# Fitting a nanobody to the helices of a bAvd-like protein

The site on this bAvd-like domain-containing protein poses a problem of mixed chemistry. Its helices display leucine, isoleucine, valine and tryptophan side chains alongside charged glutamates and arginines. A binder has to cover the oily surface while leaving each polar group with either water or a hydrogen-bonding partner.

The target sequence: MTMSPEGAPRQRGLVLLNKAEKLIIDLAPTIDKVPKHQRYRYAARLEDALWDLVARIIEAVASGQKSKIYRIEEQLRFIHSLLRHGAERKLVRPARVGEAAQQLREIGAMIGAWRKRLQ

The starting nanobody: QVQLQESGGGLVQAGGSLRLSCAASGFDISDDSNGWYRQAPGKEREFVAAILRSGRTFYADSVKGRFTISRDNAKNTVYLQMNSLKPEDTAVYYCAAYELTLIAGDGYWGQGTQVTVSS

Backbone model:
Amino acid sequence: MTMSPEGAPRQRGLVLLNKAEKLIIDLAPTIDKVPKHQRYRYAARLEDALWDLVARIIEAVASGQKSKIYRIEEQLRFIHSLLRHGAERKLVRPARVGEAAQQLREIGAMIGAWRKRLQ
Amino acid sequence: QVQLQESGGGLVQAGGSLRLSCAASGFDISDDSNGWYRQAPGKEREFVAAILRSGRTFYADSVKGRFTISRDNAKNTVYLQMNSLKPEDTAVYYCAAYELTLIAGDGYWGQGTQVTVSS
């Protein structure tokens, strides 16, 4: 029986998935304000990348394999690059990028801790 | 005391339908995101469907268009409607509450419910 090898440890704070969804919710007004000429070239790409982060977390829960964790970390780096690009291009406000970057670092810290527990 | 209880599995012919239920107690499913996973003998546990706190849904490619995840907050229950079942869907199906499972590695899983699809 691998389903309850010991009593489950107490969960801490917000789970990864809730934090990733909160990031998307918090960024939605900013994405909605991206100029129309950049809607498909930038805003849709950023939104898709945010939802892909969620999908990668969901997949990693199934097995907990390190390869699935690395895919989440790759996605975090990609999202961070998109946000920096958006700020440089004046498509998103720098204050919103700073807040989102902090949320990404929090998610990244949780992912790193998860990875270390996988041996 | 936090518990998830899966039910609704059984033996069904290919092309048939089943509805799985996951009754939660000790916490409110509306404050969490939930998912269904499955594991066939000799295979890794794999993602099937998820419903986020916001109500947004995700599906594995292998079940898109055939399976529907939903929840009834008043009954504190998550459902998986499985239509057009195939022998490849044969597995033990597990419900997950993501708030409970992500930080602790494998996290907490229910006992599962067996779905067997005969050809």
């Amino acid at each position: 029986m691998t389903m309850s090898p010991e009593g489950a440890p107490r969960q801490r704070g917000l789970v990864l998935l809730n934090k990733a969804e909160k990031l998307i919710i918090d960024l939605a007004p900013t994405i909605d304000k991206v100029p129309k000429h950049q809607r498909y070239r930038y805003a849709a790409r950023l939104e898709d990348a945010l939802w892909d982060l969620v999908a990668r977390i969901i997949e990693a829960v199934a097995s907990g394999q390190k390869s699935k964790i690395y895919r989440i970390e790759e996605q975090l780096r990609f999202i961070h690059s998109l946000l920096r690009h958006g700020a440089e291009r004046k498509l998103v406000r720098p204050a919103r990028v700073g807040e989102a970057a902090q949320q990404l670092r929090e998610i990244g810290a949780m992912i790193g801790a998860w990875r270390k527990r996988l041996q | 005391q936090v518990q998830l209880q899966e039910s609704g599995g059984g033996l069904v012919q290919a092309g048939g339908s089943l509805r799985l239920s996951c009754a939660a107690s000790g916490f409110d499913i509306s404050d969490d995101s939930n998912g269904w996973y499955r594991q066939a003998p000799g295979k890794e546990r794999e993602f099937v469907a998820a419903i986020l706190r916001s109500g947004r849904t995700f599906y594995a490619d292998s079940v898109k268009g055939r399976f529907t995840i939903s929840r009834d907050n008043a009954k504190n229950t998550v459902y998986l409607q499985m239509n057009s079942l195939k022998p490849e869907d044969t597995a033990v199906y597990y419900c997950a509450a993501y708030e409970l499972t992500l930080i602790a590695g494998d996290g907490y899983w229910g006992q599962g419910t067996q779905v067997t699809v005969s050809s």

Every structure here is computed, and every change in binding is a model's estimate rather than a measurement. Residues are numbered sequentially along each chain, without an antibody numbering scheme. Each mutant is built on the best design so far and compared with it.

## The three binding loops

The first mutant combines D32Y in CDR1 with S54G in CDR2. The binder's Asp32 has no lasting contact with the target, while its Ser54 hydrogen-bonds to the target's Glu21. Predicted affinity is far lower, and the model cannot place the nanobody with confidence. Glycine has no hydroxyl to offer the glutamate, which is a plausible cause, although the bulky new tyrosine could also be responsible.

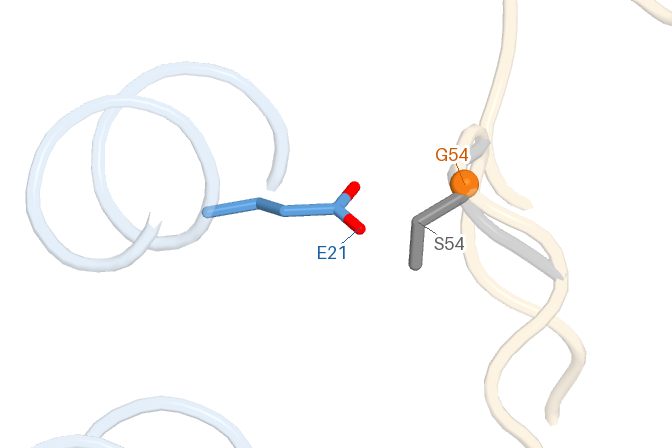
S54G overlaid on the earlier pose, with the old side chain in gray, the new residue in orange and the target's Glu21 in blue. Here and below, any dashes link polar atoms that lie close in one sampled model; the text goes by what most predictions agree on, which may be fewer bonds.

Y98G and A104P both alter CDR3. The binder's Tyr98 rests against the target's Leu17 and Val61, and its Ala104 just grazes the target's Arg117. This mutant badly underperforms in silico and yields no reliable pose. Removing an aromatic ring may leave a cavity, and proline restricts the shapes a loop can adopt, so either substitution could do the damage.

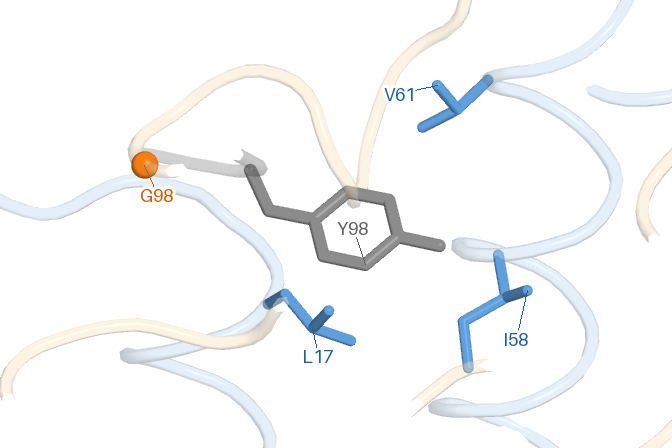
Y98G overlaid on the earlier pose, beside target residues Leu17, Ile58 and Val61.

S33H and A104Y enlarge two small binder residues: Ser33, which lightly touches the target's Leu17, and Ala104, at the edge of the target's Arg117. The calculation strongly disfavors the pair and settles on no trustworthy arrangement. One or both rings may need more room than these positions offer.

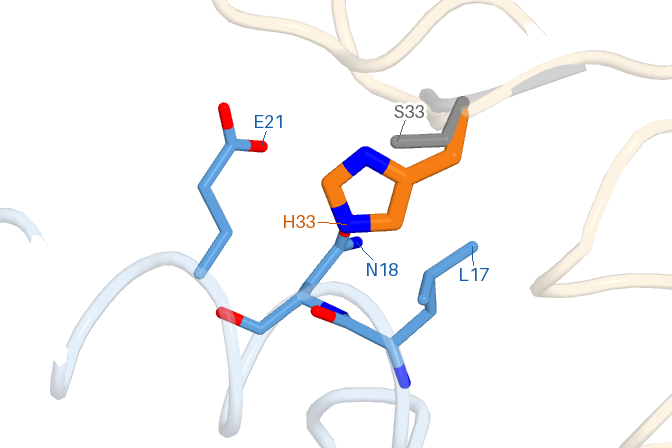
S33H overlaid on the earlier pose, near target residues Leu17, Asn18 and Glu21.

R53Y comes with G107A. In CDR2, Arg53 only brushes the target's Asn18 and Glu21, and in CDR3, Gly107 has no consistent partner. Predicted affinity is much higher, and both substitutions are carried forward.

The nanobody shifts, with Tyr53 lying against the target's Glu21 and Ala107 just reaching its Val61. Elsewhere, the binder's Asp31 backbone hydrogen-bonds to target Arg12, its Glu44 packs against target Gln65, and its Arg45 hydrogen-bonds to the backbone of target Ala62. The benefit may come from this better overall seating, and neither substitution can be credited alone.

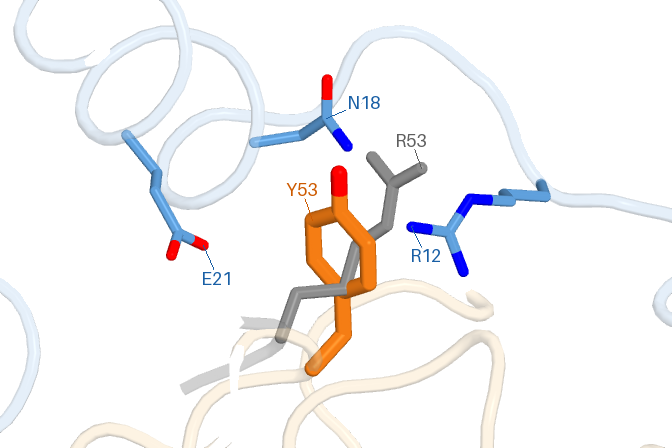
R53Y with target residues Arg12, Asn18 and Glu21.

## Aromatic side chains and their surroundings

Y98A trims the binder ring that covers the target's Leu17 and Val61 down to a methyl group. The mutant is a far poorer predicted binder. It adopts a different pose, in which Ala98 meets the target's Leu14, Val15 and Asn18. Such a move after a single substitution suggests that the tyrosine helps set the orientation of the whole nanobody.

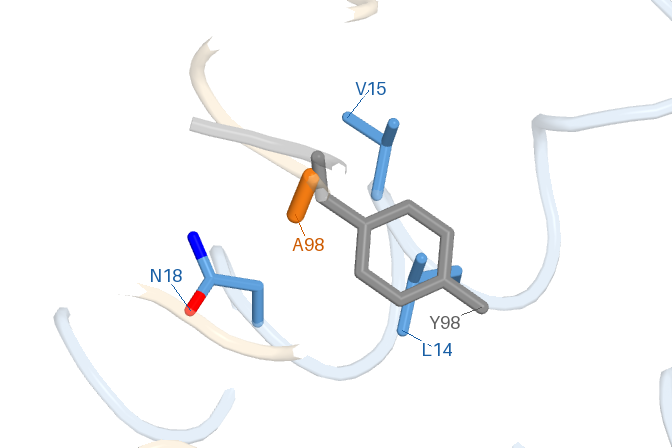
Y98A with target residues Leu14, Val15 and Asn18, the earlier binder superimposed on the mutant's pose.

F27G is paired with A104V. Phe27 in CDR1 skims the target's Gly7 and Pro9. In the best design so far, Ala104 nestles against the target's Leu16 and Met110, and its backbone hydrogen-bonds to target Arg117. The pair is predicted to impair binding severely. Neither new residue holds a contact, the pose shifts, and the recently gained interactions with target Arg12, Gln65 and Ala62 disappear. Branched valine may fit poorly where alanine sits, or CDR1 may need its phenylalanine to keep its shape.

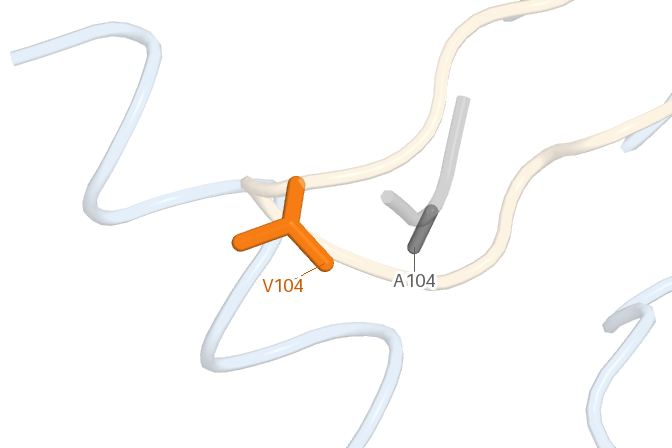
A104V, with the earlier binder superimposed on the mutant's pose and no target residue near enough to draw.

F58Y adds a hydroxyl to the binder's Phe58, which lies among the target's Trp51, Val54, Ala55 and Ile58. Predicted affinity drops steeply, and no confident complex emerges. The patch is nonpolar, so the likely trouble is a hydroxyl that must shed water without finding a partner, or that simply has no room.

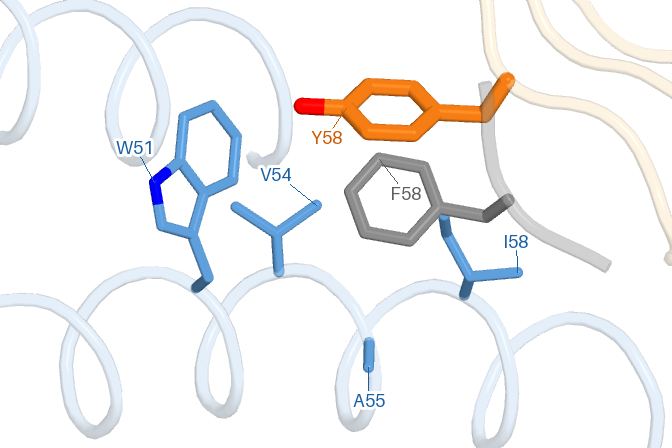
F58Y with target residues Trp51, Val54, Ala55 and Ile58.

## Around the target's Arg12 and Arg117

E99D shortens an acidic CDR3 side chain by one methylene. Glu99 forms a salt bridge with the target's Arg12 and leans on its Val15. The mutant outperforms the best design so far in silico and takes its place.

Asp99 makes only light contact with the target's Arg12, Val15, Leu17 and Asn18, while the binder's Leu102 gains packing against target Gln11. These contacts do not readily explain the improvement, since a salt bridge is given up. Perhaps the shorter side chain lets the loop settle more comfortably while keeping its negative charge.

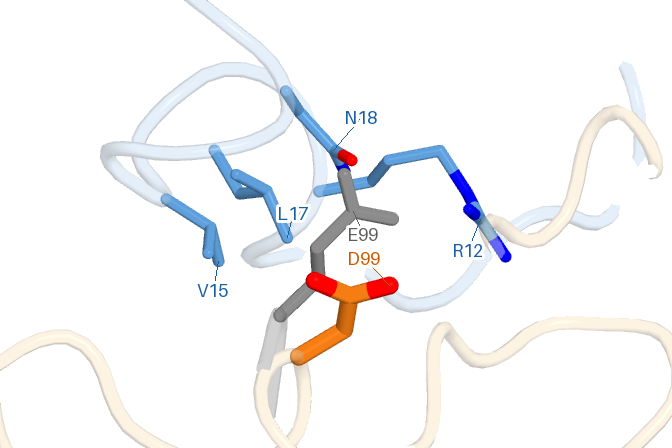
E99D with target residues Arg12, Val15, Leu17 and Asn18.

A104Y now appears alone, replacing the binder's methyl group beside the target's Leu16 and Met110 with a large aromatic side chain. It is heavily disfavored by the calculation. Tyr104 keeps the backbone bond to target Arg117 and still touches Met110, but it loses Leu16, and the binder's Leu102 comes off target Gln11. The space that suits alanine appears too shallow for a ring.

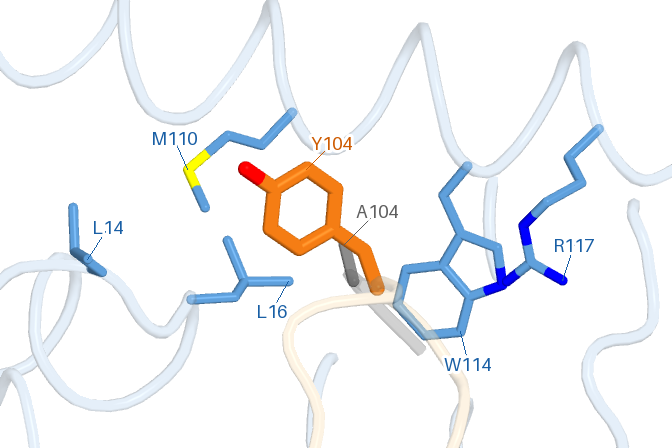
A104Y with target residues Leu14, Leu16, Met110, Trp114 and Arg117.

R56K and A104W change the binder's Arg56, which lies against target Trp51, and its Ala104, next to target Leu16 and Met110. The result is a much poorer predicted binder. Lys56 retains the tryptophan contact, but Trp104 moves over to the target's Ala113, Trp114 and Arg117, and its backbone bond switches from Arg117 to Trp114. The binder also loses the Asp31 and Arg45 hydrogen bonds and the packing of Tyr37 against target Val61. Bulk at position 104 may unseat distant contacts, though the lysine could contribute.

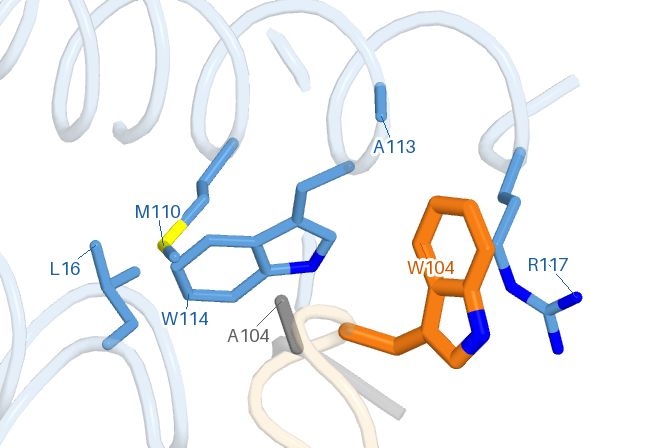
A104W with target residues Leu16, Met110, Ala113, Trp114 and Arg117.

Y53T and D99R affect two binder residues near the target's Arg12: Tyr53 now rests on it, and Asp99 touches it lightly. This mutant underperforms by a wide margin in silico. Thr53 hydrogen-bonds to target Glu21, while Arg99 only grazes target Gly13. The pose shifts, and the binder's Asp31 and Arg45 bonds and Leu102 packing are lost. A positive charge near Arg12 may be repelled, but that effect cannot be separated from the loss of the ring.

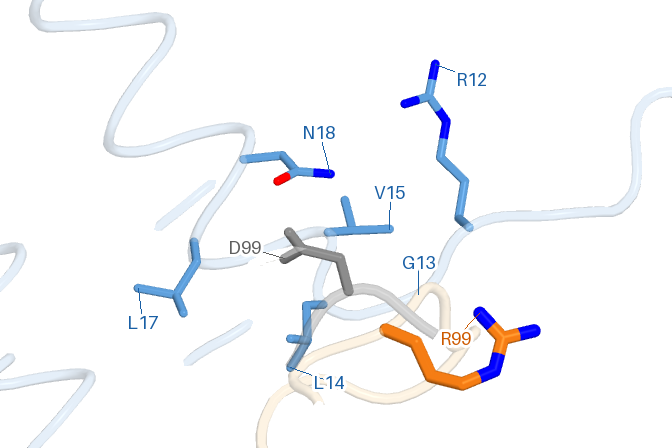
D99R with nearby target residues, including Arg12, Gly13 and Val15.

## The target's Ile58 and its N-terminal loop

D32I and A50M introduce two larger hydrophobic side chains. The binder's Asp32 has no regular target partner, and its Ala50 sits against the target's Ile58. Predicted affinity is far lower, with no dependable pose to inspect. Methionine may overfill the space beside Ile58. However, both mutants that replace Asp32 fare badly, so a role for that residue in shaping CDR1 remains possible.

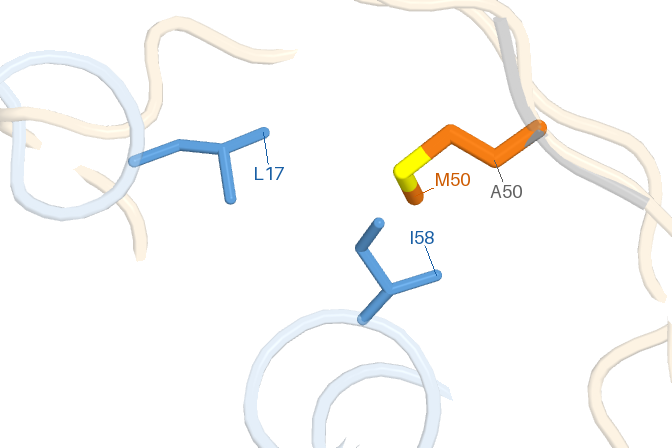
A50M overlaid on the earlier pose, beside target residues Leu17 and Ile58.

L102Y replaces the CDR3 leucine that contacts the target's Gln11. The substitution is predicted to impair binding, though less severely than the preceding pair. Tyr102 hydrogen-bonds to the backbone of target Pro9 and Gln11 and packs against Gln11, Leu14 and Val15. Meanwhile the binder's Arg45 trades its hydrogen bond to target Ala62 for simple packing. The added contacts do not explain the decline; possibly bonds to an exposed loop are worth less than the one given up.

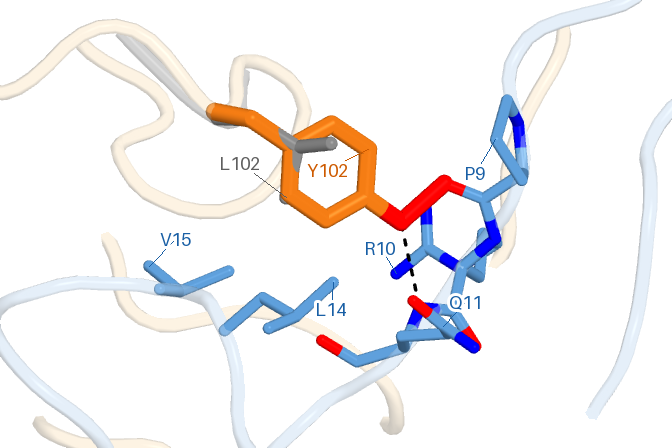
L102Y with target residues Pro9, Arg10, Gln11, Leu14 and Val15.

## Between the target's Leu17 and Val61

Y98F removes only the hydroxyl from the binder's Tyr98, whose ring spans the target's Leu17 and Val61. The calculation strongly disfavors it. Phe98 keeps both contacts and the binder's Asp99 gains packing against target Val15, but the Arg45 hydrogen bond and the Leu102 contact with target Gln11 vanish. The hydroxyl seems to matter even though it has no evident target partner, perhaps because it helps organize the binder itself.

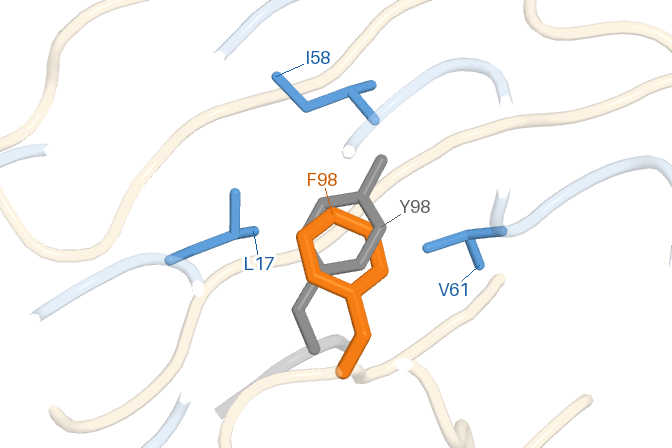
Y98F with target residues Leu17, Ile58 and Val61.

Y98W puts a larger ring system where the tyrosine meets those same two target residues. Predicted affinity falls sharply, and the nanobody's placement becomes uncertain. Taken with the phenylalanine and alanine mutants, this suggests that the position needs tyrosine's particular combination of shape and polar tip.

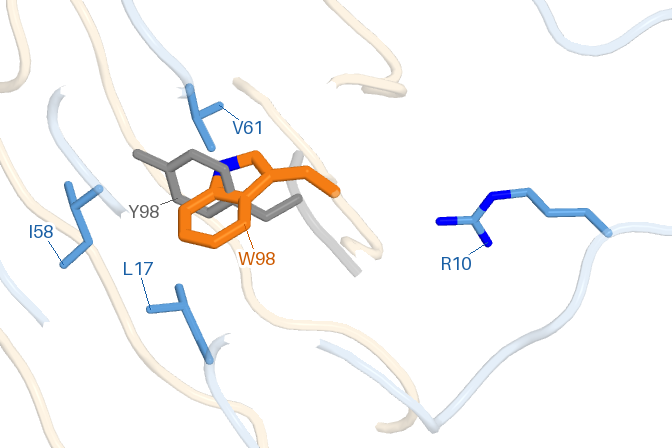
Y98W with target residues Leu17, Ile58 and Val61.

Y98L comes with G105E. Besides replacing the tyrosine over target Leu17 and Val61, this mutant changes a binder glycine that lightly touches target Val61, Trp114 and Arg117. It greatly underperforms in silico. In a shifted pose, Leu98 reaches only Leu17 and Glu105 lies against Arg117. The binder's Leu102 moves from target Gln11 to Trp114, its Ile103 leaves Arg117, and its Asp31 backbone bond breaks. Leucine probably covers too little of the patch, and glutamate may crowd the loop despite its complementary charge.

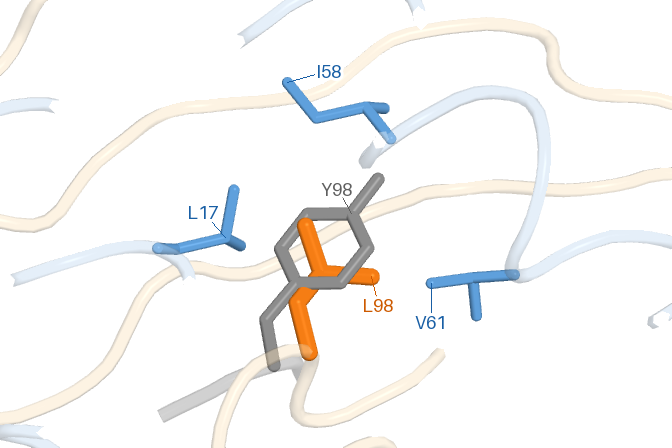
Y98L with target residues Leu17, Ile58 and Val61.

## Around the target's Met110 and Glu21

D99E and A104G lengthen the binder's Asp99, loosely placed by target Arg12 and Val15, and remove the methyl that its Ala104 sets against target Leu16 and Met110. Together they are predicted to impair binding greatly. Glu99 brushes target Arg10 and Val15, while Gly104 keeps only the backbone bond to target Arg117. The binder also loses its Asp31 backbone bond and the packing of Phe47 on target Glu59 and Ala50 on target Ile58. Undoing E99D probably explains part of the drop, and its size hints that the methyl matters too.

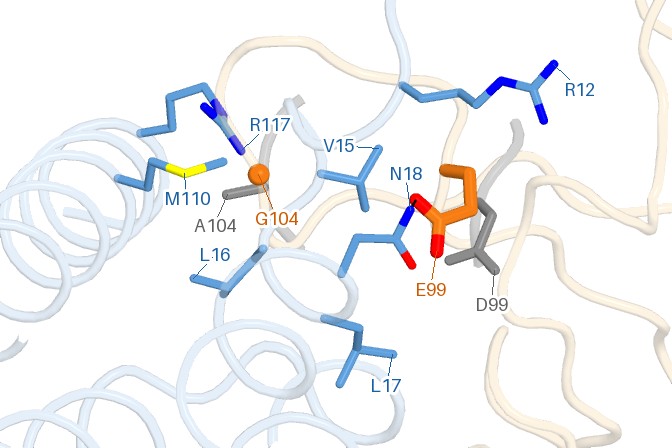
A104G and D99E with target residues including Arg12, Val15, Leu16, Met110 and Arg117.

L52F enlarges the CDR2 leucine that fits against the target's Leu17 and Glu21. The mutant is a far poorer predicted binder, and the model finds no convincing way to seat it. Both side chains are hydrophobic, so the likelier problem is shape: a flat, rigid ring may not fit where a branched chain does.

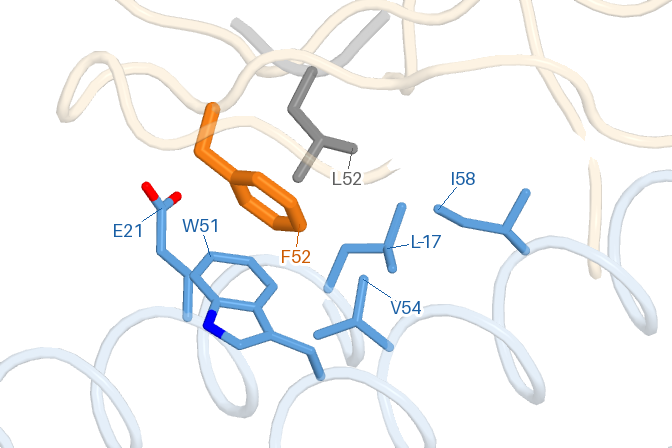
L52F with target residues Leu17, Glu21, Trp51, Val54 and Ile58.

S54N and A104Q place amides at two binder positions: Ser54, hydrogen-bonded to target Glu21, and Ala104, tucked against target Leu16 and Met110. The pair is strongly disfavored by the calculation, and the pose is unresolved. Asparagine may miss the geometry of serine's bond, and glutamine may be too long and polar for its surroundings, but their effects cannot be told apart.

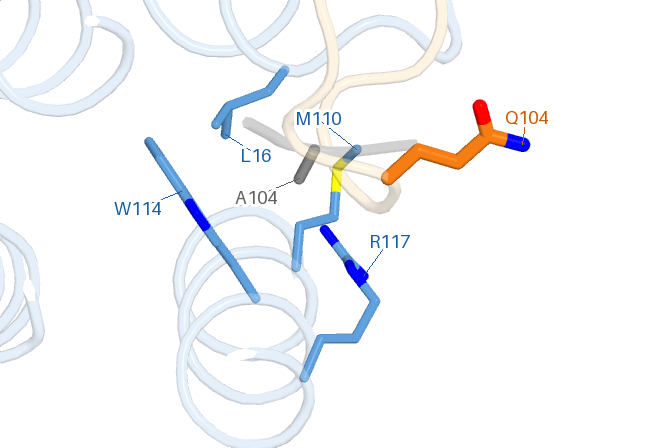
A104Q overlaid on the earlier pose, beside target residues Leu16, Met110, Trp114 and Arg117.

## The whole interface

The best design overall carries R53Y, E99D and G107A. Its predicted affinity is much higher than that of the starting nanobody, and its interface is modelled with confidence.

Its sequence: QVQLQESGGGLVQAGGSLRLSCAASGFDISDDSNGWYRQAPGKEREFVAAILYSGRTFYADSVKGRFTISRDNAKNTVYLQMNSLKPEDTAVYYCAAYDLTLIAGDAYWGQGTQVTVSS

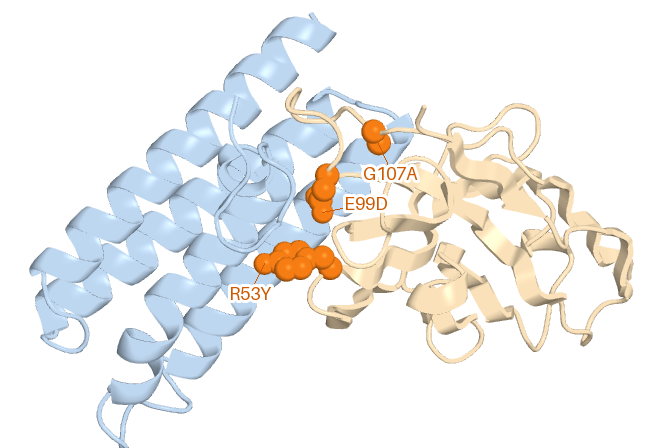
The final complex, with the target in pale blue, the binder in pale orange and the side chains that differ from the start as orange spheres.

The predictions favor a closely fitted hydrophobic center. The binder's Phe58 covers target Trp51, Val54, Ala55 and Ile58, its Leu52 meets target Leu17 and Glu21, and its Tyr98 spans target Leu17 and Val61. Even conservative substitutions at these positions are strongly disfavored. The nanobody's framework extends the patch through Tyr37, Phe47 and Trp109, although no mutant tests them.

Around that center, the favored design supplies polar partners: Ser54 for target Glu21, Asp31 for target Arg12, Glu44 for target Ser63 and Gln65, and Arg45 for the backbone of target Ala62. At binder position 99, the shorter acid is preferred. At position 104, alanine appears to be the best size, touching target Leu16 and Met110 while its backbone bonds to Arg117, though only tyrosine is tested there alone. The binder's Tyr53 and Ala107 are favored as a pair.

The predictions argue against extra bulk at binder positions 52 and 104, a hydroxyl on the ring at 58, and replacing the tyrosine at 98. More tentatively, they argue against a positive charge near the target's Arg12. They also favor judging a substitution across the whole interface, because new local contacts on this target often come with the loss of others farther away.